An arginine sits beside a phenylalanine on a loop of the target, a B3/B4 tRNA-binding domain-containing protein from Streptomyces, offering a binder a positive charge and an aromatic ring side by side. The binder here was a nanobody, numbered sequentially along its chain. Every structure and outcome below is a prediction, with no affinity measurement behind it.

Target sequence: MTQPGVGPSVPTLLGRQPRPPAHTGFDRLAVVVAAPDMKRLELAVDDRRGKLAEAAEYARENAKCYSDWFTRNGHASPLAGQLRAVADGRPLRGPAPVRALLHCELSHGVLMGVQDFDAVRGPVRVEYAAAGDEFAGFRSTVTCGAGEPVLRDDAGIFASVFQGPDARTGITRDTERLLFLVFDAPGLSPERFEAAVHDVSALLDEAGGAPRAERVDLA

Starting nanobody: QVQLQESGGGLVQAGGSLRLSCAASGSTDLINATGWYRQAPGKEREQVAGITSSGSTNYADSVKGRFTISRDNDTVYLQMNSLKPEDTAVYYCAAFFQDGDPIWSLFAYWGQGTQVTVSS

Predicted complex (target, then binder):
């Protein structure tokens, strides 16, 4: 029980999880919930302009863990392509929460997501899909493979780690509370995973978000 | 910044037709899909139809054959034929932004909704 009190501010991650499948599983999930001032978040991200170039080699090294994990499961990791695009001068675009996600993700080479915390129904759980499990993805129905790692709430599957989130929990103009998701990959060191989670929290705190983080070991 | 303006809702008798419009304005160049969603009282919001920037369409089984989504520049239409009382809902337009990350760095712009009421 992470909180009894005034409104839900952080989802409670479930304790013991099923044994992860050998090829699809991952070691840790972190969540960070915050209510930042969006203009301050925008400024905080803009102040970090240029840090991506400094972190490029570090991020590429970490991103290889995700490429290996995704590829052996028949998927392409987005991190390598995004790191190349930023190295080629692509600016970060989108609303402040999305740019904050991209900054932290690409500074560390660690896969992350950002959802609307108030759209999530109850605790977030990591589960492993049965072949043919479906959910209403961001633009179309997503069909999961056997053992595919998914995130579930009380309303159902809201994301696949390999295929992305649904539209129900997506960021909108009206989003006030952010749920950052940080996915460990097999082979990434605990210290590098923690550095990414810490950086997310530090950024959100600078924006006045009063961030709260929870972690769960899955392996 | 993207703004969505929905129109075309209203009261119609069963068997009738309505045409919803969703006009997008602002920075629309990175919107790569637009969809219609609906929410009836006490139910979850559900996708009704979607159209990608390349023109591919998809439909919920409950409306297939009766509803048609189309796009003309920055306006997306939902033609709703053979309406049934169970189609009664608030209909929302959603425009999906995507820039360089096909998996997790996604967000959507939503309209405020337009009421469709189908009387028996």
């Amino acid at each position: 029980m992470t909180q009894p009190g005034v409104g839900p501010s952080v989802p409670t991650l479930l304790g013991r999880q099923p044994r992860p499948p050998a090829h699809t599983g991952f070691d840790r999930l972190a969540v960070v919930v915050a209510a930042p001032d969006m203009k301050r978040l925008e400024l905080a991200v803009d102040d970090r302009r240029g840090k991506l170039a400094e972190a490029a080699e570090y991020a590429r090294e970490n991103a290889k863990c995700y490429s290996d994990w995704f590829t052996r499961n028949g998927h392409a990791s987005p991190l390598a392509g995004q790191l190349r695009a930023v190295a080629d001068g692509r600016p970060l675009r989108g609303p402040a929460p999305v740019r904050a996600l991209l900054h932290c993700e690409l500074s560390h080479g660690v896969l992350m997501g950002v959802q609307d915390f108030d759209a999530v129904r109850g605790p977030v759980r990591v589960e492993y899909a049965a072949a043919g499990d479906e959910f209403a993805g961001f633009r179309s129905t997503v069909t999961c493979g056997a053992g595919e790692p998914v995130l579930r709430d009380d309303a159902g599957i809201f994301a696949s780690v390999f295929q992305g989130p649904d539209a129900r929990t997506g960021i909108t103009r009206d989003t006030e509370r952010l749920l950052f998701l940080v996915f460990d990959a097999p082979g990434l060191s605990p210290e590098r995973f923690e550095a990414a989670v810490h950086d997310v929290s530090a950024l959100l705190d600078e924006a006045g978000g009063a961030p709260r983080a929870e972690r769960v070991d899955l392996a | 910044q993207v703004q969505l303006q929905e129109s075309g809702g209203g009261l119609v008798q069963a068997g009738g037709s309505l045409r919803l419009s969703c006009a997008a304005s602002g920075s629309t160049d990175l919107i790569n899909a637009t969809g219609w969603y609906r929410q009836a009282p006490g139910k979850e919001r559900e996708q009704v139809a979607g159209i990608t920037s390349s023109g591919s369409t998809n439909y919920a089984d409950s409306v297939k054959g009766r509803f048609t989504i189309s796009r003309d520049n920055d306006t997306v239409y939902l033609q709703m034929n053979s309406l049934k009382p169970e189609d009664t809902a608030v209909y929302y337009c959603a425009a999906f932004f995507q820039d360089g990350d096909p998996i997790w760095s996604l967000f959507a712009y939503w309209g405020q909704g337009t009421q469709v009421t189908v009387s028996s």

At the start, the nanobody's Ala33 and Phe96 lay against that arginine, Arg139, and its third binding loop, CDR3, supplied most of the interface. Each mutant was built from and compared with the best design so far, called the parent sequence.

## Mutant 1: D99Y and P102N

In CDR3, Asp99 formed a salt bridge with target Arg93, while Pro102 grazed target Pro78. Predicted affinity rose sharply, and this mutant became the parent sequence.

Tyr99 lay against target Arg90, Leu92, Arg93 and Leu102 and hydrogen-bonded to the Pro91 backbone. Asn102 met target Pro78 and Gln82 and hydrogen-bonded to Glu105. The ring's broad surface and the amide's polar pairing may both have helped, but their contributions were not separated.

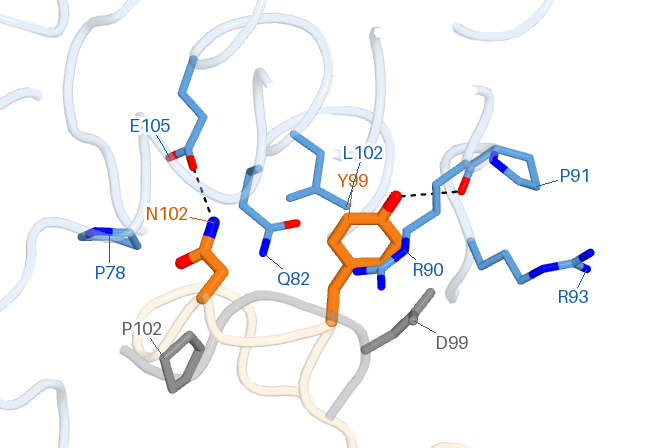
D99Y and P102N, with old side chains gray, new ones orange, and target residues including Gln82, Arg93 and Glu105 blue. These views use one predicted model apiece and draw its polar contacts as dashes; some don't hold up in repeat predictions, and the text doesn't count them.

## Mutant 2: W104Y

Trp104 of CDR3 occupied a pocket that included target Leu111, Ala159, Leu181 and Phe183, hydrogen-bonding to the Val161 backbone. The mutant ranked lower and was dropped.

Tyrosine bonded to the target's Ser160 backbone instead and lost Leu111, Ala159 and Leu181. In this background, the smaller ring probably filled the pocket less well.

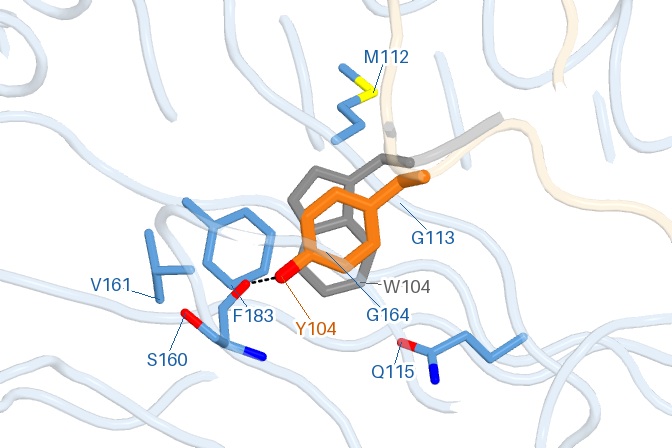
W104Y among target Ser160, Val161 and Phe183.

## Mutant 3: F107L

Further along CDR3, Phe107 spanned target Pro95, Val98, Ile171, Thr172 and Arg173. Leucine was predicted to be very damaging and was not kept.

Of those target residues it reached only Pro95 and Ile171, suggesting a loss of coverage that nothing else in this sequence made up for.

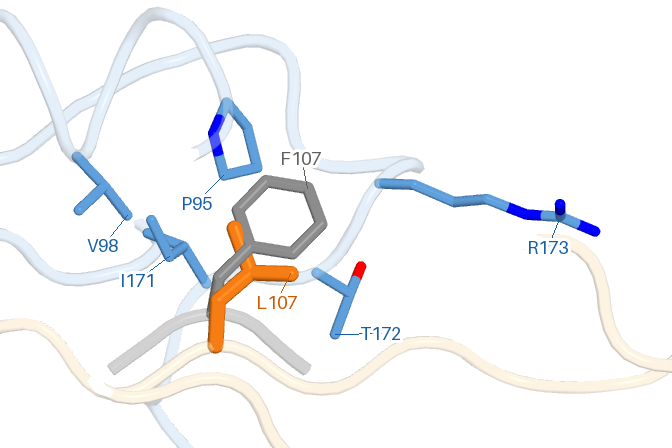
F107L beside target Pro95, Val98 and Ile171.

## Mutant 4: S105N

CDR3's Ser105 brushed target Val98, Leu101 and Leu102. The calculation disfavored asparagine, so serine stayed.

Asn105 pressed more closely on target Leu102, but a larger polar group may be a poor match for this hydrophobic helix face.

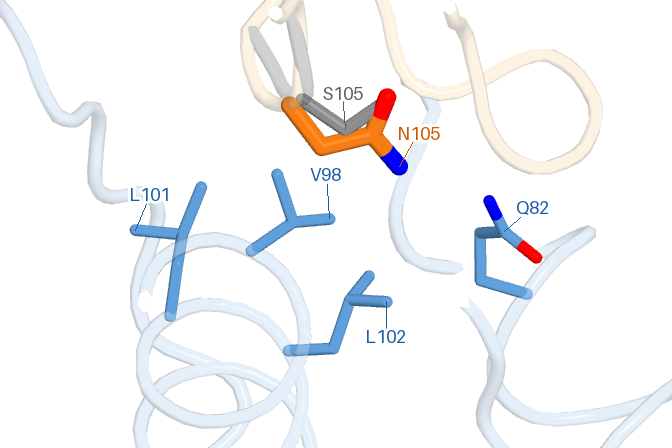
S105N facing target Val98, Leu101 and Leu102.

## Mutant 5: G100S

Gly100, in CDR3, had only glancing contact with target Arg90. Predicted affinity hardly moved, and the parent sequence was retained.

Serine reached target Gln82, while the neighboring Tyr99 lost its hydrogen bond to target Pro91 and shifted toward Pro95 and Val98. Gains and losses may have cancelled.

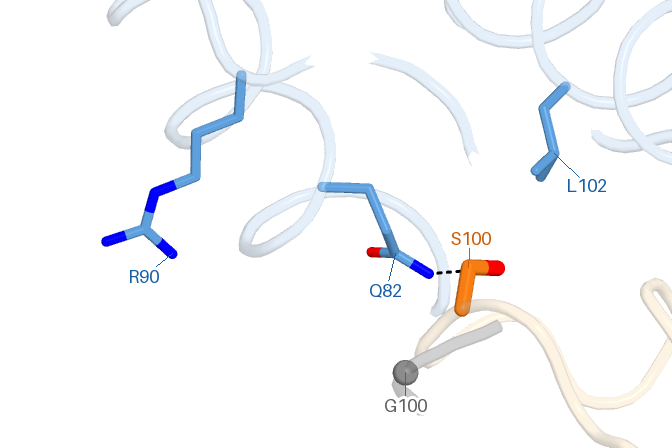
G100S near target Gln82, Arg90 and Leu102.

## Mutant 6: G100S and F107L

This pair replaced the glycine near target Arg90 and the ring stretching from target Pro95 to Arg173. Predicted affinity fell, and the pair was set aside.

Ser100 hydrogen-bonded to target Gln82, but Leu107 missed target Val98 and Arg173. The new bond apparently could not fully offset the missing ring.

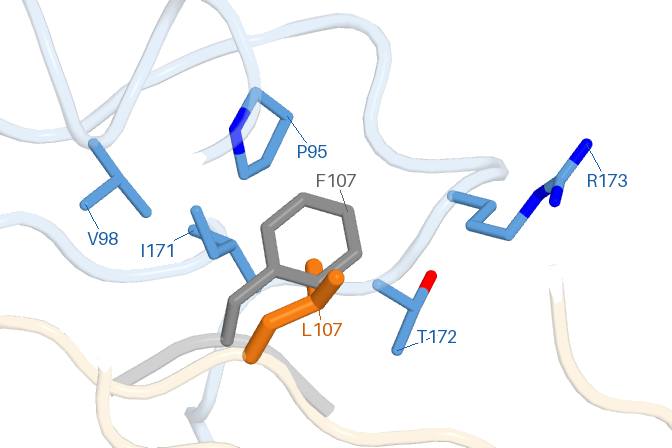
F107L with target Pro95, Ile171 and Thr172.

## Mutant 7: N32D, Q98L, I103P and F107L

Asn32 in CDR1 skimmed target Arg139, and Gln98 in CDR3 skimmed target Phe138 and Arg139. Ile103 touched target Gln163 and Gly164, while Phe107 covered the patch around target Ile171. The combination ranked higher and became the parent sequence.

Asp32 formed a salt bridge with target Arg139, and both Leu98 and Pro103 settled against target Phe138. Leu107 still covered less than phenylalanine had. Charge pairing and hydrophobic contact plausibly outweighed that loss, though no single substitution can take the credit.

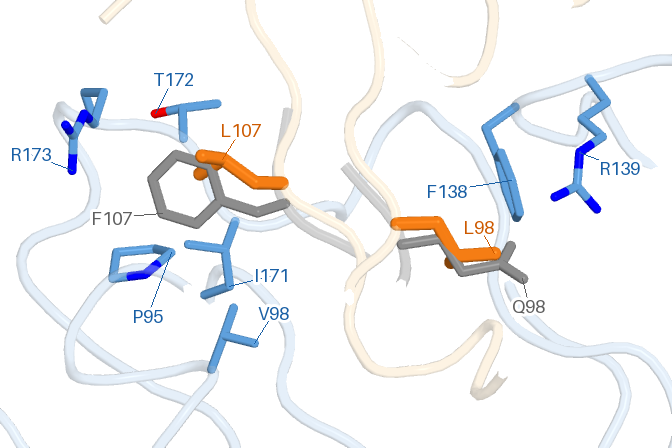
F107L and Q98L with target Pro95, Phe138, Arg139 and Ile171.

## Mutant 8: F96W

Near the base of CDR3, Phe96 rested on target Phe138 and Ala167. With tryptophan, predicted affinity fell steeply, so phenylalanine remained.

Trp96 lay against target Arg139 instead, Asp32 lost its salt bridge, and Leu98 left target Phe138. The bulkier ring seems to have disrupted its neighbors.

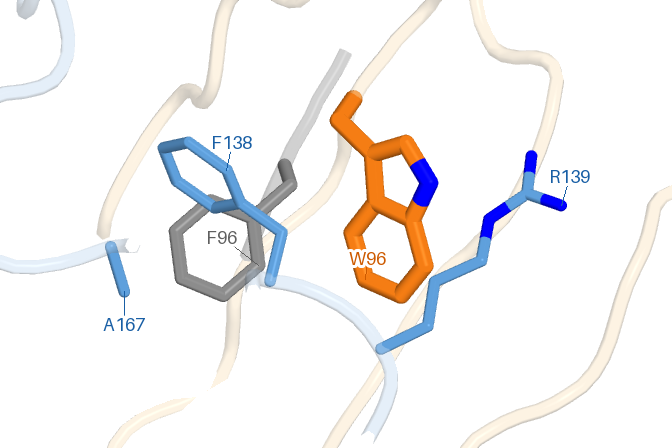
F96W beside target Phe138, Arg139 and Ala167.

## Mutant 9: W104Y

In the current parent sequence, Trp104 still sat among target Ala159, Leu181 and Phe183, though without its hydrogen bond to Val161. Tyrosine was predicted to be advantageous and was carried forward.

It hydrogen-bonded to the target's Ser160 backbone, kept Ala159 and added Gln115. In mutant 2 the same substitution had traded one bond for another, whereas here it supplied a missing one, which may explain the reversal.

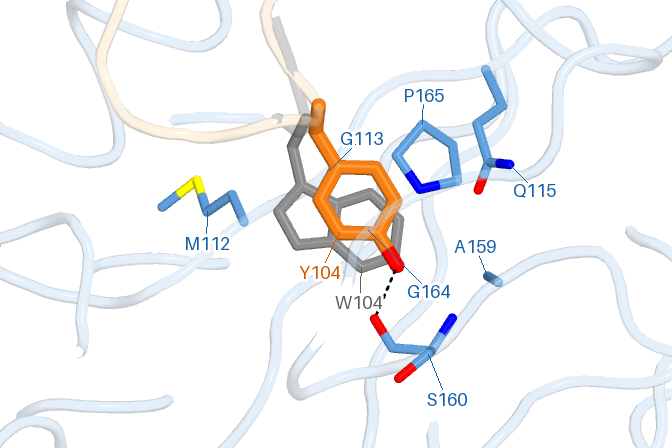
W104Y among target Gln115, Ala159 and Ser160.

## Mutant 10: L30R and S105A

Leu30 in CDR1 had no consistent partner, and Ser105 touched target Leu102. The pair was predicted to be tolerated, leaving the parent sequence in place.

Arg30 found no partner either, and Ala105 kept the contact with target Leu102, so the serine hydroxyl appears dispensable.

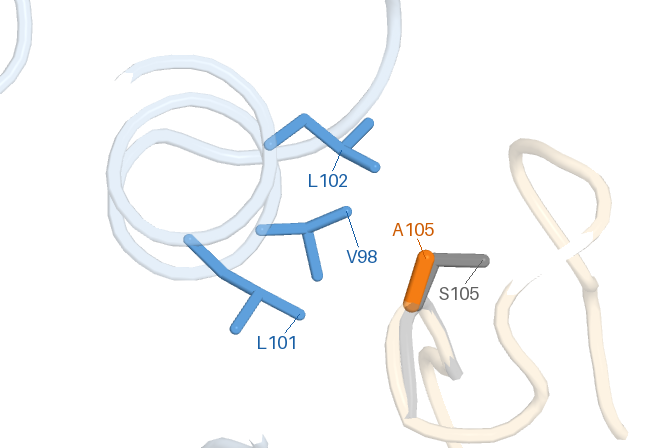
S105A facing target Val98, Leu101 and Leu102.

## Mutant 11: G100Y and D101V

Within CDR3, Gly100 lay just within reach of target Gln82, and Asp101 leaned on target Pro78 and Gln82. This mutant was strongly disfavored by the calculation and discarded.

Tyr100 made extensive contact, including hydrogen bonds to the target backbone at Arg90 and Pro91. However, Val101 disengaged, and Asn102 lost contacts with target Pro78, Glu105 and Met112. Those losses probably mattered more, although either substitution could be responsible.

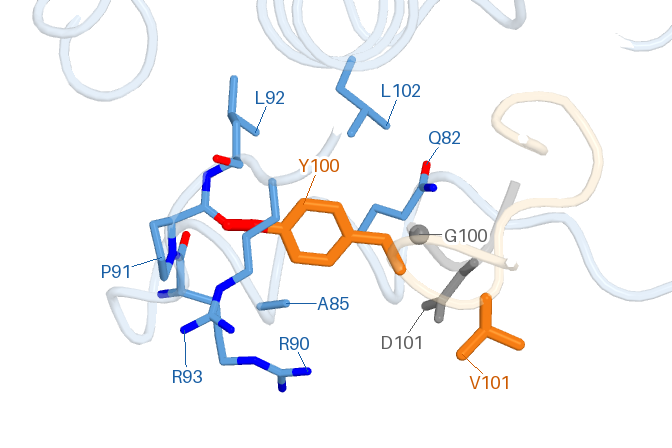
G100Y and D101V near target Gln82, Arg90 and Pro91.

## Mutant 12: S54G and S105A

Ser54 in CDR2 made no lasting target contact, while Ser105 adjoined target Leu102. The mutant ranked about level with the parent sequence and was not adopted.

Gly54 stayed unengaged and Ala105 preserved serine's contact, again suggesting that a small side chain suffices at 105.

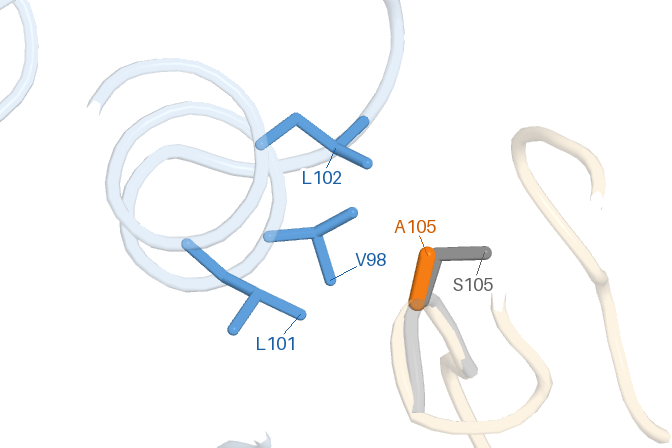
S105A alongside target Val98, Leu101 and Leu102.

## Mutant 13: G50L, F96N, S105R and L107I

Gly50 in CDR2 grazed target Arg139, and Phe96 met target Phe138 and Ala167. Ser105 touched target Leu102, and Leu107 covered target Pro95, Ile171 and Thr172. The mutant ranked far lower and was rejected.

The nanobody shifted on the target. Leu50 met target Arg139 and Arg105 formed a salt bridge with target Glu105, but Asn96 lost target Ala167 and Ile107 reached only target Val98. The new position presumably fitted less well overall, with no single substitution identifiable as the cause.

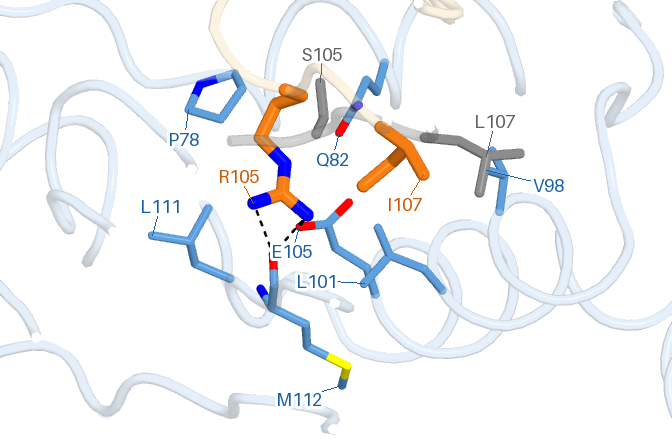
S105R and L107I near target Val98, Glu105 and Met112, with the old binder superimposed on the new pose.

## Mutant 14: F97I

Phe97 in CDR3 no longer had a stable target contact. Predicted affinity was essentially unchanged, and the parent sequence stood.

Isoleucine did not engage the target either, which likely explains the indifference.

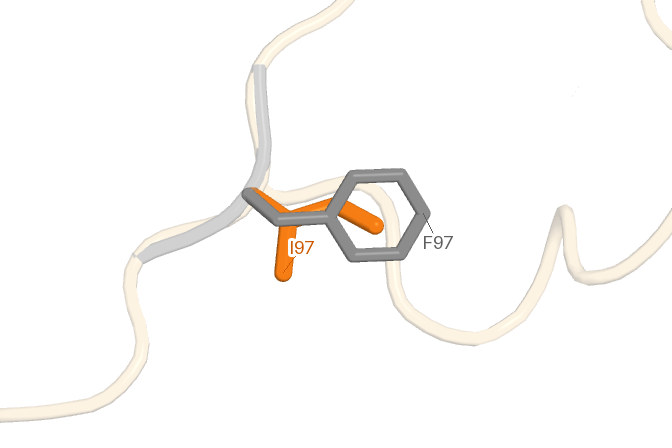
F97I, with no target residue close enough to be drawn.

## Mutant 15: G100S

Gly100 still sat at the edge of target Gln82. Serine again came out neutral in the calculation and was not kept.

It hydrogen-bonded to target Gln82 and touched Leu102, while the binder's Asp101 lost its contact with that glutamine, perhaps an even exchange.

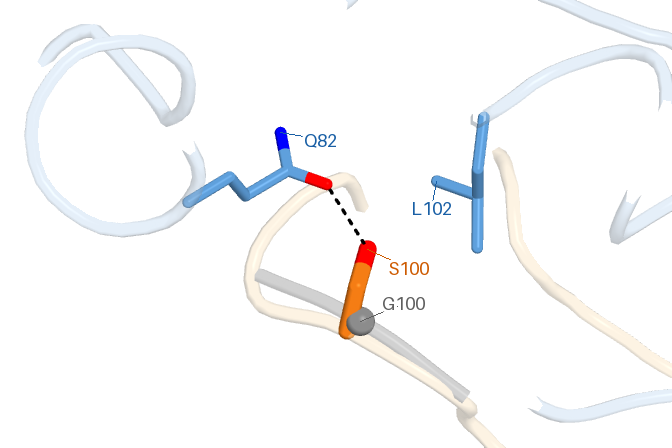
G100S with target Gln82 and Leu102.

## Mutant 16: A33V

Ala33 in CDR1 rested against target Arg139. Valine was predicted to be severely damaging, so alanine stayed.

Val33 touched target Phe138 as well as Arg139, but the framework's Gln47 lost its hydrogen bond to target Thr141, and Asp101 left target Pro78 and Gln82. A branched side chain may have acted as a wedge in a tight space.

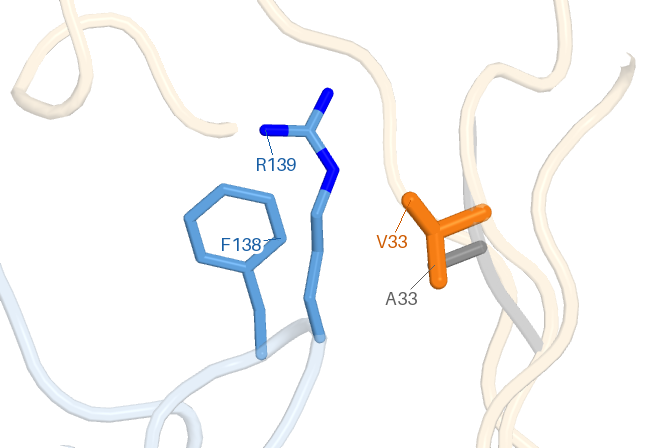
A33V against target Phe138 and Arg139.

## What this target wants

The best design overall was mutant 9, which carried N32D, Q98L, D99Y, P102N, I103P, W104Y and F107L. It ranked far above the start, with a confidently predicted interface.

Final sequence: QVQLQESGGGLVQAGGSLRLSCAASGSTDLIDATGWYRQAPGKEREQVAGITSSGSTNYADSVKGRFTISRDNDTVYLQMNSLKPEDTAVYYCAAFFLYGDNPYSLLAYWGQGTQVTVSS

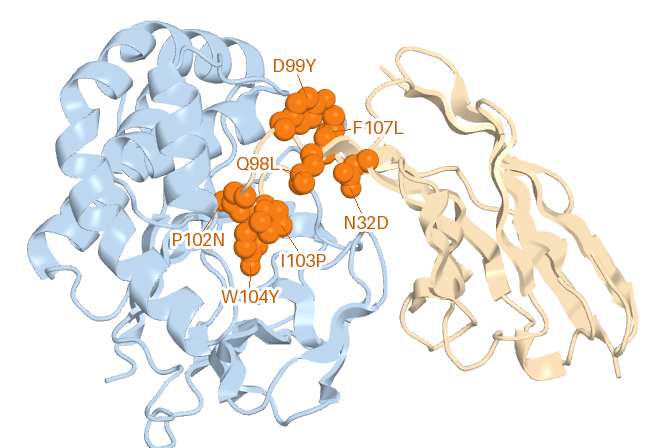
The final complex, with the target pale blue, the binder pale orange and side chains that differ from the start as orange spheres.

Around target Phe138 and Arg139, the predictions favor a binder with a small alanine at 33 and phenylalanine at 96, joined by aspartate at 32, leucine at 98 and proline at 103, which were only tested as part of a group. They also favor the pairing of Tyr99, along target Arg93 to Pro95, with Asn102, hydrogen-bonded to target Glu105.

At binder position 104, they favor an aromatic ring that can hydrogen-bond to the pocket's backbone, with the choice of ring depending on the surrounding sequence. Position 107 suits a hydrophobic side chain, though leucine was favored only alongside the substitutions at 32, 98 and 103. Positions 100 and 105 appear best kept small.

The predictions argue against extra bulk at 33 or 96, and against new contacts that come at the cost of dislodging established ones.